The target was a G-D-S-L family lipolytic protein from Desulfovibrionaceae.

Target sequence: MIICYFGDSLTLGYGDPSGLGWPGRVSGKLASLGVDVTSYNLGVRQDATTRMAKRWKAEAEPRRMPSREYKLVFSFGVADQSNKVAPADSLAAAEAMLTEAMDMGEVLLVGPPPVSNPETTRRIGTLSEQFAGLCERLGLPYVPVIDAMLAHPVYGKALEDGDGAHPSALGYAVLAECILESEPARDFFGLE

Starting minibinder sequence: MLTETQKKIKKLAEQLKELKEKYKDPDKFPVEDLVEAKKSLENIIDKLQEIMNKEDVNPNRLKNQARYLLRKIKKEIREQEEEEQ

Predicted starting complex, target first:
């Protein structure tokens, strides 16, 4: 299978000295289970949903292989906060992008994780609920992660010990595990 | 005018629409009905994949929507089976 991961710095894995982030750990787990996986981490630092909508198609198209399953995994919303993107604009860009992506491959949306700042996390939580509603309407799988990561002692500590937004290698590992254990992701990757 | 392949895709889309409307809330159905819905969705997905393999037509959005409903049906089957144990 071919997997393209689109997102911001949290998808890129910024602050992970291994260079894996959560996408590398997800793909690594699939490979360890015998899946023939080729993956591309296409995360961009500071990339709001509205900017990602302008680049994703041009970056995804050359990575298709006609005889291979093509999977598009998106994760966004955190950089939208620091870029002060209104939720309505995030949702409009997400709807346009995800609708078009469903014509190109199988699509999964992974929700934005929390940050240390409580007000920013509350806004991320509201946006995550709105993304869940969008995915239900569009008919694509959604993996919310904010509640699980808020409840996870390792993830919260990783944020506090760093810059409050980017977890260490251990925080990215916990996030990858949360995604892989979720029912929508297990089904999407064929792990059941 | 629709080609034969476009007519097949349109028929599969209508079948999927009916399944989406009927099984909006899968937990309202007994496992026997959910197993039949699962078989119908698997058949729709298989036929769409055959079209994509043989034709220069890409009904991938429709296949994604069928997989979304199939996932919800499979989840409910598992939950009902766990409750019976």
């Amino acid at each position: 299978m071919i997997i393209c991961y689109f997102g911001d710095s949290l998808t890129l894995g910024y602050g992970d000295p291994s260079g894996l982030g959560w996408p590398g750990r997800v793909s690594g787990k699939l490979a360890s289970l015998g899946v023939d996986v080729t993956s591309y981490n296409l995360g961009v630092r500071q990339d709001a949903t509205t900017r990602m909508a302008k680049r994703w198609k041009a970056e995804a198209e050359p990575r298709r292989m006609p005889s291979r399953e093509y999977k598009l995994v998106f994760s966004f919303g955190v950089a939208d906060q620091s870029n002060k993107v209104a939720p309505a604009d995030s949702l409009a860009a997400a709807e346009a992008m995800l609708t078009e992506a469903m014509d190109m491959g199988e699509v999964l949306l992974v929700g934005p994780p929390p940050v240390s700042n409580p007000e920013t996390t509350r806004r991320i939580g509201t946006l995550s609920e709105q993304f869940a509603g969008l995915c239900e309407r569009l008919g694509l799988p959604y993996v919310p992660v904010i509640d699980a990561m808020l409840a996870h002692p390792v993830y919260g500590k990783a944020l506090e010990d760093g810059d409050g937004a980017h977890p260490s290698a251990l925080g990215y590992a916990v996030l990858a595990e949360c995604i892989l254990e979720s029912e929508p992701a297990r089904d999407f990757f064929g792990l059941e | 005018m629709l080609t034969e392949t476009q007519k097949k895709i349109k028929k599969l889309a209508e079948q999927l629409k009916e399944l989406k409307e009927k099984y909006k809330d899968p937990d309202k159905f007994p496992v026997e009905d959910l197993v039949e819905a699962k078989k119908s969705l698997e058949n729709i997905i298989d036929k769409l994949q055959e079209i994509m393999n043989k034709e220069d037509v890409n009904p991938n959005r429709l296949k994604n929507q069928a997989r979304y409903l199939l996932r919800k049906i499979k989840k409910e089957i598992r939950e009902q089976e766990e409750e019976e144990q």

Every structure and outcome here was computed, and none was measured in an assay.

The first mutant carried Y68F. In the binder's third helix, Tyr68 lay against the target's Glu136, Gly139, Leu140 and Pro141. Predicted affinity for the target was maintained. Phe68 touched the same residues, suggesting that the ring mattered more than its hydroxyl. The starting design remained the incumbent, the best design so far and the parent of the next mutant.

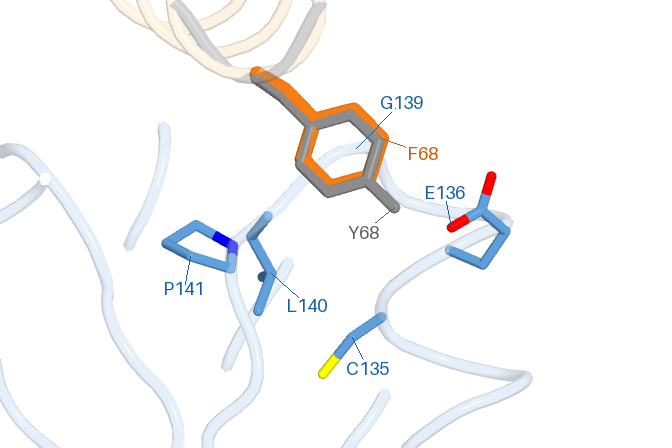
Y68F is shown beside target Glu136, Gly139, Leu140 and Pro141, with the old side chain gray, the new one orange and target residues blue. Only one of the repeated predictions is pictured each time, with dashes for its possible hydrogen bonds; a bond that most other predictions lack is treated as absent in the text.

R71K altered an arginine in the same helix that rested on the target's Glu183, Pro184 and Asp187 and formed a salt bridge with Glu183. In this mutant, predicted recognition of the target was far poorer. The binder could not be placed reliably, and Arg71 was kept. Since lysine preserved the charge, the site probably depended on something else, perhaps the broad, flat end of arginine.

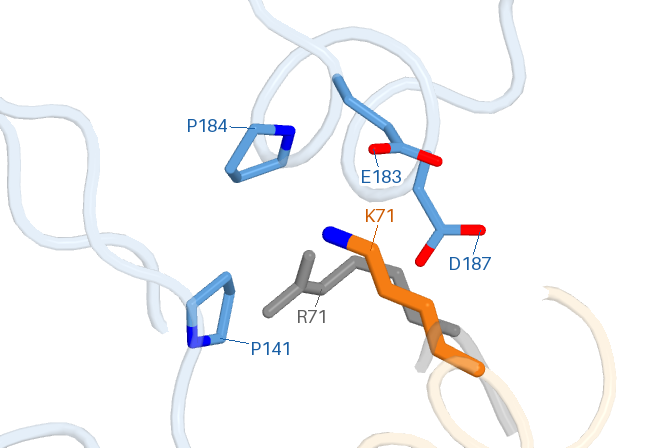
R71K is shown with target Pro141, Glu183, Pro184 and Asp187.

R61L lay earlier in the helix, where Arg61 touched the target's Thr99 and Met102, hydrogen-bonded to their backbones and paired with Asp103. The prediction was that recognition would deteriorate, should this substitution be made. Leu61 retained only the packing and main-chain bond with Met102, while the binder's Asn60 switched backbone partners. Leucine may have fitted poorly among these polar groups, and the incumbent stood.

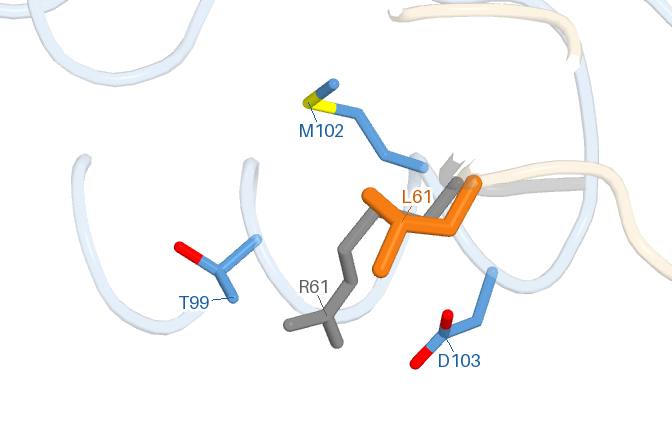
R61L is shown with target Thr99, Met102 and Asp103.

R78P replaced an arginine, late in the third helix, that formed a salt bridge with the target's Glu183. The binder's modelled hold on the target was weaker. Pro78 made no lasting contact, and the distant binder residue Asn60 again changed partners. Proline lacks the amide hydrogen that a helix uses, so local distortion may have compounded the lost charge pair. The substitution was dropped.

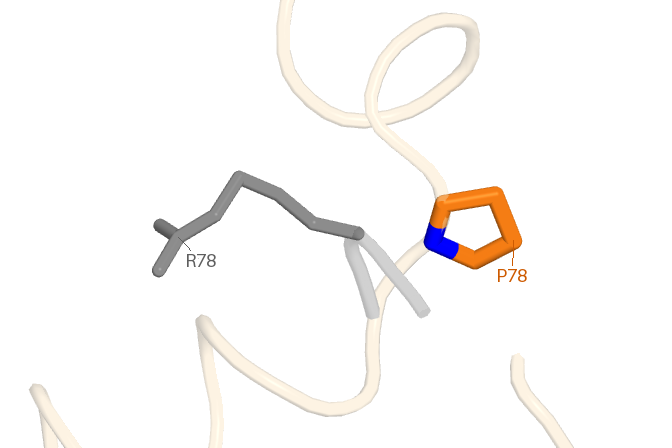
R78P is shown with the old binder laid onto the new pose and no target residue near enough to draw.

N60M changed a residue near the start of that helix, where Asn60 hydrogen-bonded to the backbones of the target's Met102 and Gly105 and leaned on the latter. Predicted affinity for the target improved. Met60 gave up those bonds and lay across Asp103 and Gly105. The binder's Lys63 gained a salt bridge with target Glu106, while its Asn64 added packing against target Met102 and a bond to the Val107 backbone. The flexible, nonpolar methionine may have let this stretch settle more snugly. This mutant became the incumbent.

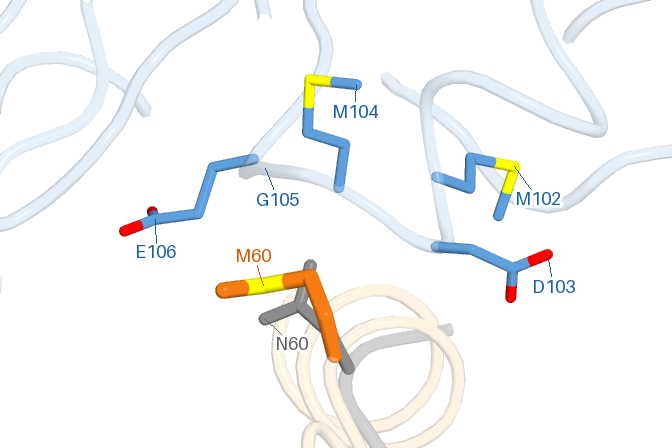
N60M is shown along the target segment from Met102 to Glu106.

Y68L, made with Met60 in place, exchanged the ring that covered the target's Gly139, Leu140 and Pro141 for a branched side chain. Computed recognition of the target was far poorer. Leu68 reached only Gly139, and although contacts appeared elsewhere, the binder's Arg61 and Asn64 lost some of theirs around target Thr99 and Met102. Given that phenylalanine had been tolerated, an aromatic face seemed necessary to span this loop. Tyr68 stayed.

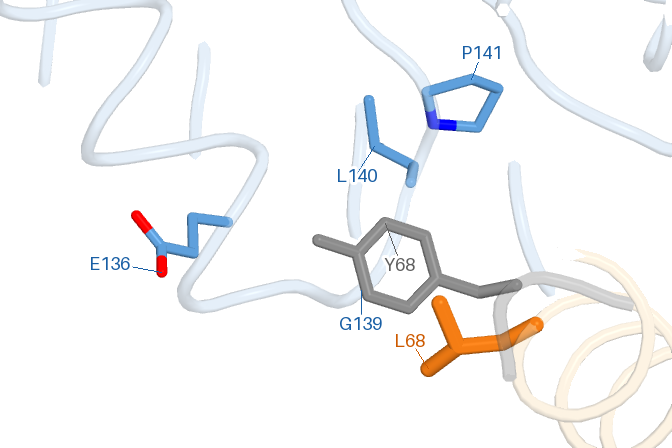
Y68L is shown with target Glu136, Gly139, Leu140 and Pro141.

N64I replaced a third-helix asparagine that touched the target's Met102 and hydrogen-bonded to the backbones of Met102, Gly105 and Val107. With this substitution, recognition was expected to deteriorate sharply. No dependable bound arrangement emerged, and the incumbent was retained. An amide can both donate and accept hydrogen bonds, whereas an isoleucine side chain does neither, so the target's backbone groups were probably left without partners.

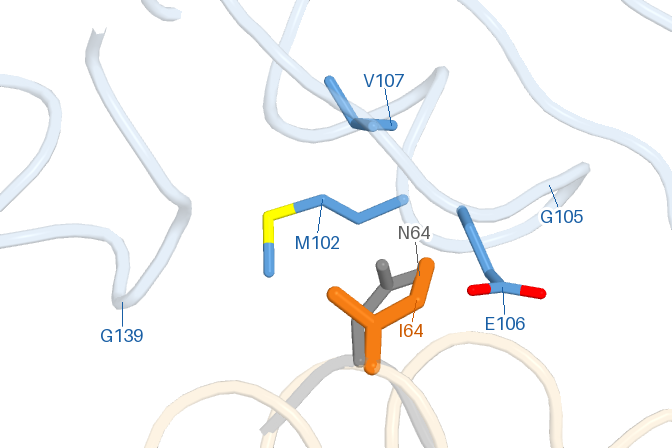
N64I is laid onto the earlier design's pose, near target Met102, Gly105 and Val107.

R71F put an aromatic ring where the binder's Arg71 met the target's Glu183, Pro184 and Asp187 and paired with Glu183. The binder's predicted hold on the target was stronger. Phe71 lay against the same residues without the salt bridge. The binder's Lys75 now paired with Glu183 and its Tyr68 touched target Glu136, although its Glu79 came near the like charge of Glu183 and its Arg67 lost a bond to the Asp187 backbone. Together with R71K, this suggested that a flat packing surface counted for more than charge. The mutant, carrying Met60 and Phe71, became the incumbent.

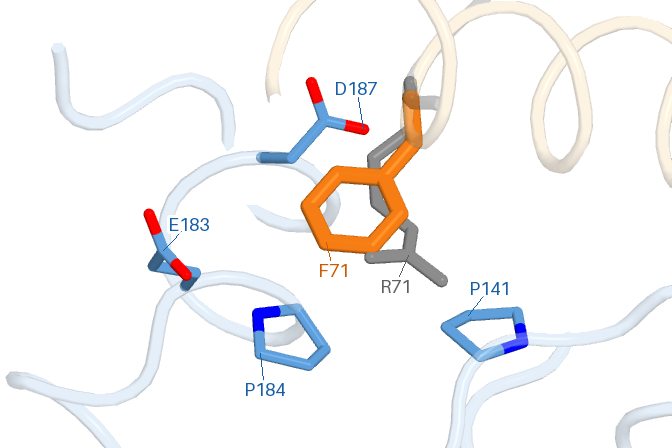
R71F is shown with target Pro141, Glu183, Pro184 and Asp187.

The next mutant combined N64I and R67Y. The binder's Asn64 bonded to the target backbone at Met102, Gly105 and Val107, while Arg67, a helical turn away, paired with target Glu106 near target Lys71. Predicted affinity for the target worsened greatly. The binder adopted a different pose, with Ile64 against target Cys178, Glu181 and Ser182, and Tyr67 against Asp147, Ala148 and Ala151. N64I alone had been very damaging and could have accounted for this, leaving the effect of R67Y unknown. Neither was kept.

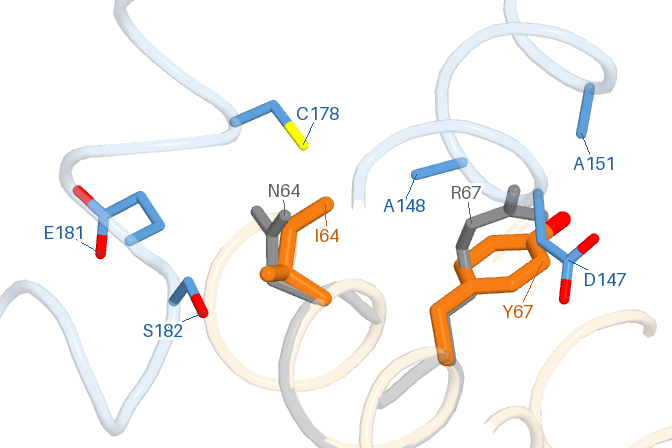
N64I and R67Y are shown with the old binder laid onto the new pose, near target Asp147, Ala148, Ala151, Cys178, Glu181 and Ser182.

N64E offered an acidic side chain to the target backbone that Asn64 engaged at Met102, Gly105 and Val107. In this mutant, modelled recognition was far poorer. The binder found no convincing placement, so Asn64 remained. Glutamate is longer and, when charged, cannot donate hydrogen bonds to backbone carbonyls, which suggested that polarity alone was not enough here.

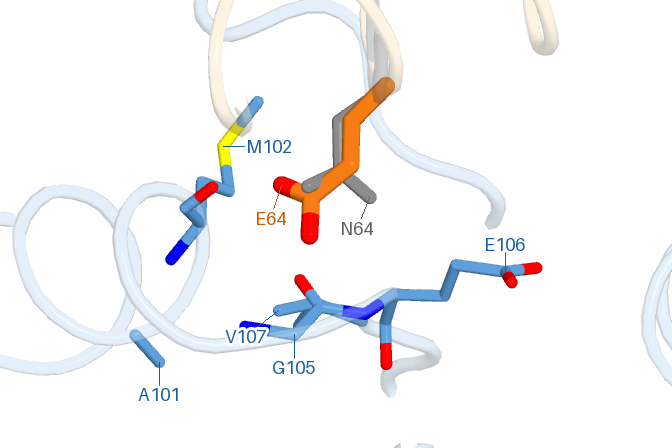
N64E is laid onto the earlier design's pose, near target Met102, Gly105, Glu106 and Val107.

M60L and R61I were made together. The binder's Met60 covered target Asp103 and Gly105, and its Arg61 engaged Thr99, Met102 and Asp103. Recognition was predicted to deteriorate severely, should both be replaced. Leu60 shifted to Met104 and Gly105, while Ile61 touched Met102 and Asp103 without polar bonds. The binder's Asn58 and Asn64 also lost their respective bonds to the target backbone at Asp103 and Val107. Adjacent branched side chains may have unseated this segment, but neither could be blamed alone. The incumbent stood.

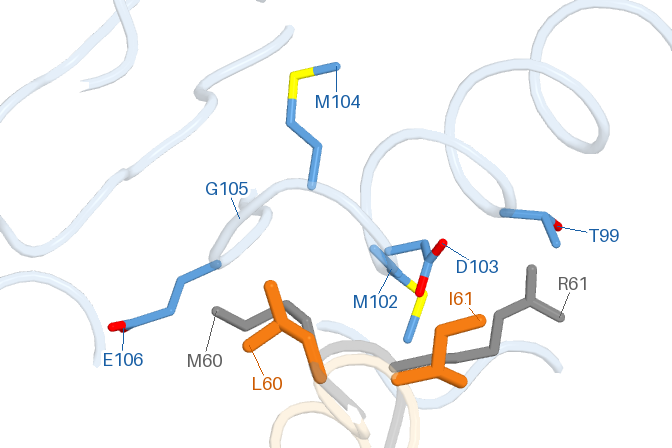
M60L and R61I are shown with target Thr99 and Met102 through Glu106.

Y68F was then made in the current incumbent, where Tyr68 hydrogen-bonded to the target's Glu136 besides touching it, Gly139, Leu140 and Pro141. The binder's computed hold on the target was essentially unchanged. Phe68 lost the hydrogen bond but preserved the packing, again implying that the ring did most of the work. Tyr68 was carried forward.

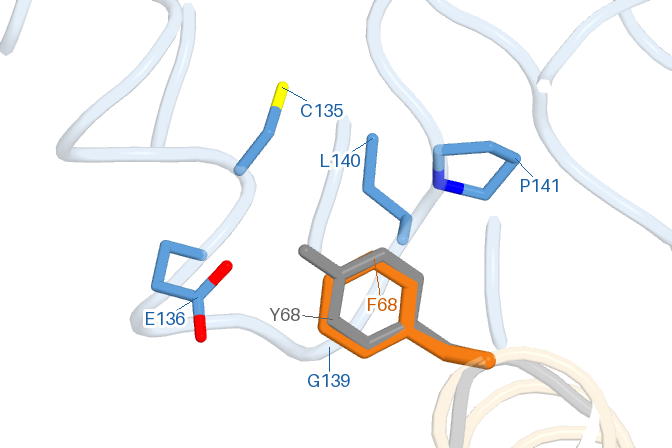
Y68F is shown with target Cys135, Glu136, Gly139, Leu140 and Pro141.

N58H altered the loop before the third helix, where Asn58 hydrogen-bonded to the backbone of the target's Asp103. Predicted affinity for the target stayed about level. His58 only grazed Asp103, so this peripheral bond appeared to contribute little. The incumbent kept Asn58.

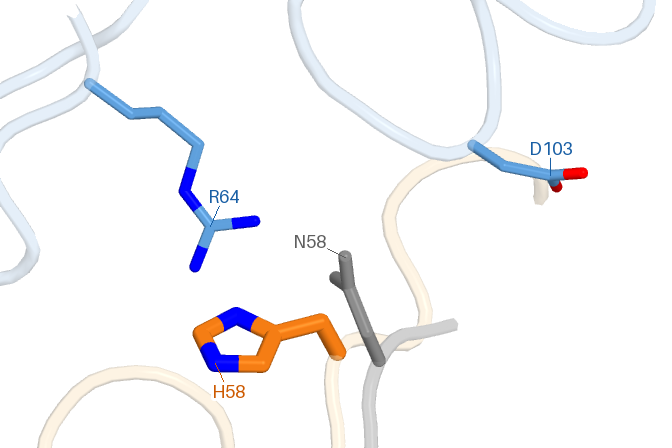
N58H is shown with target Arg64 and Asp103.

R61T shortened the binder side chain that lay along target Thr99, Met102 and Asp103, bonding to the Thr99 backbone and pairing with Asp103. In this mutant, predicted recognition was intact. Thr61 kept the main-chain bond with Met102 and added a side-chain bond to that residue's backbone, while the binder's Gln65 reached the backbone of target Leu138. These bonds may have offset the lost contacts, a compensation not seen with leucine or isoleucine. With no clear gain, Arg61 stayed.

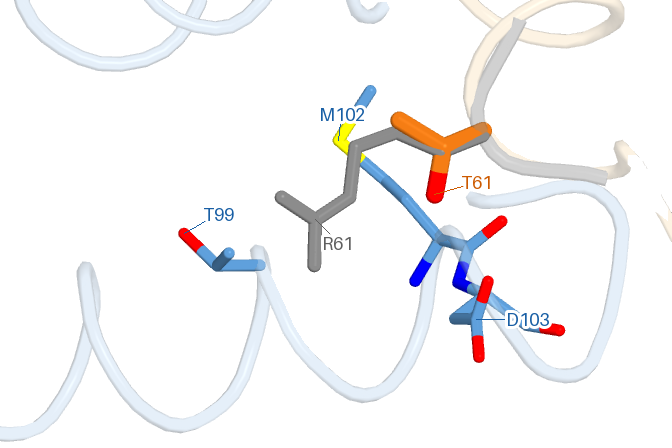
R61T is shown with target Thr99, Met102 and Asp103.

Another mutant paired V57Q with R67K. The binder's Val57 sat in a loop without persistent target contact, and its Arg67 lay against target Glu106 in a salt bridge, close to target Lys71. The prediction was that recognition would improve with both substitutions. Gln57 likewise made no lasting contact, and Lys67 had the same partners as arginine, so the contacts did not explain the gain and neither substitution could be credited alone. Both entered the incumbent.

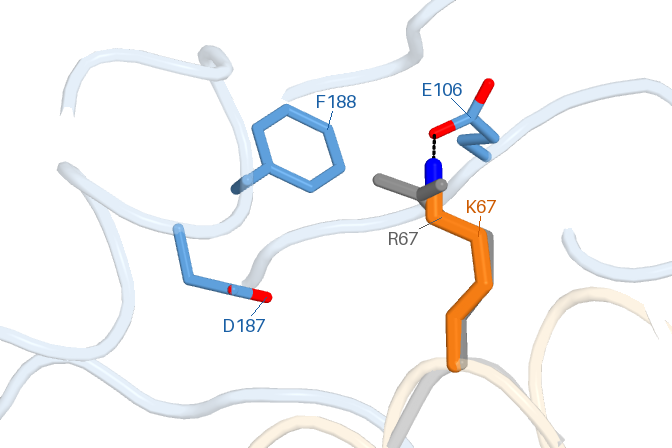
R67K is shown with target Glu106, Asp187 and Phe188.

The best design overall carried V57Q, N60M, R67K and R71F. Its interface was confidently modelled, and its predicted binding was far better than that of the starting design.

Final sequence: MLTETQKKIKKLAEQLKELKEKYKDPDKFPVEDLVEAKKSLENIIDKLQEIMNKEDQNPMRLKNQAKYLLFKIKKEIREQEEEEQ

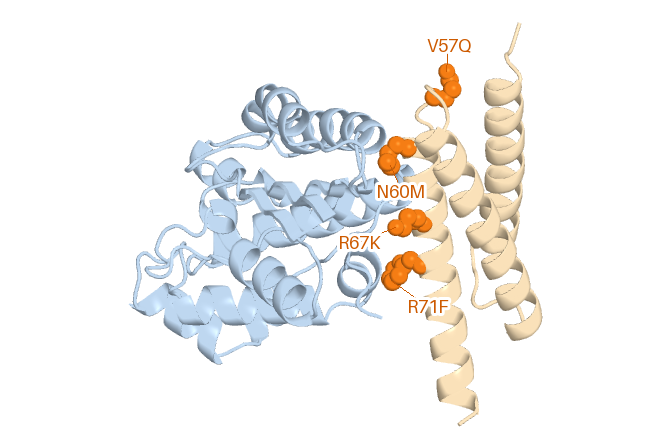
The whole final complex is shown with the target pale blue, the binder pale orange and the side chains that differ from the start as orange spheres.

For this target, the predictions favored a helix built around binder positions 64, 68 and 71. Position 64 called for asparagine, whose amide bonded to the target backbone at Met102, Gly105 and Val107. Position 68 needed an aromatic ring, tyrosine or phenylalanine, over the target loop from Gly139 to Pro141. Position 71 did best with phenylalanine against target Glu183, Pro184 and Asp187, despite the acidic surroundings. Methionine was preferred to asparagine at binder position 60, and either arginine or threonine served at 61.

Around this core, the favored design placed basic side chains at 63, 67, 72, 74, 75 and 78 opposite the target's acidic residues, though most were never varied alone. The predictions argued against isoleucine or glutamate at 64, leucine at 61 or 68, Leu60 together with Ile61, lysine at 71, and proline within the helix at 78.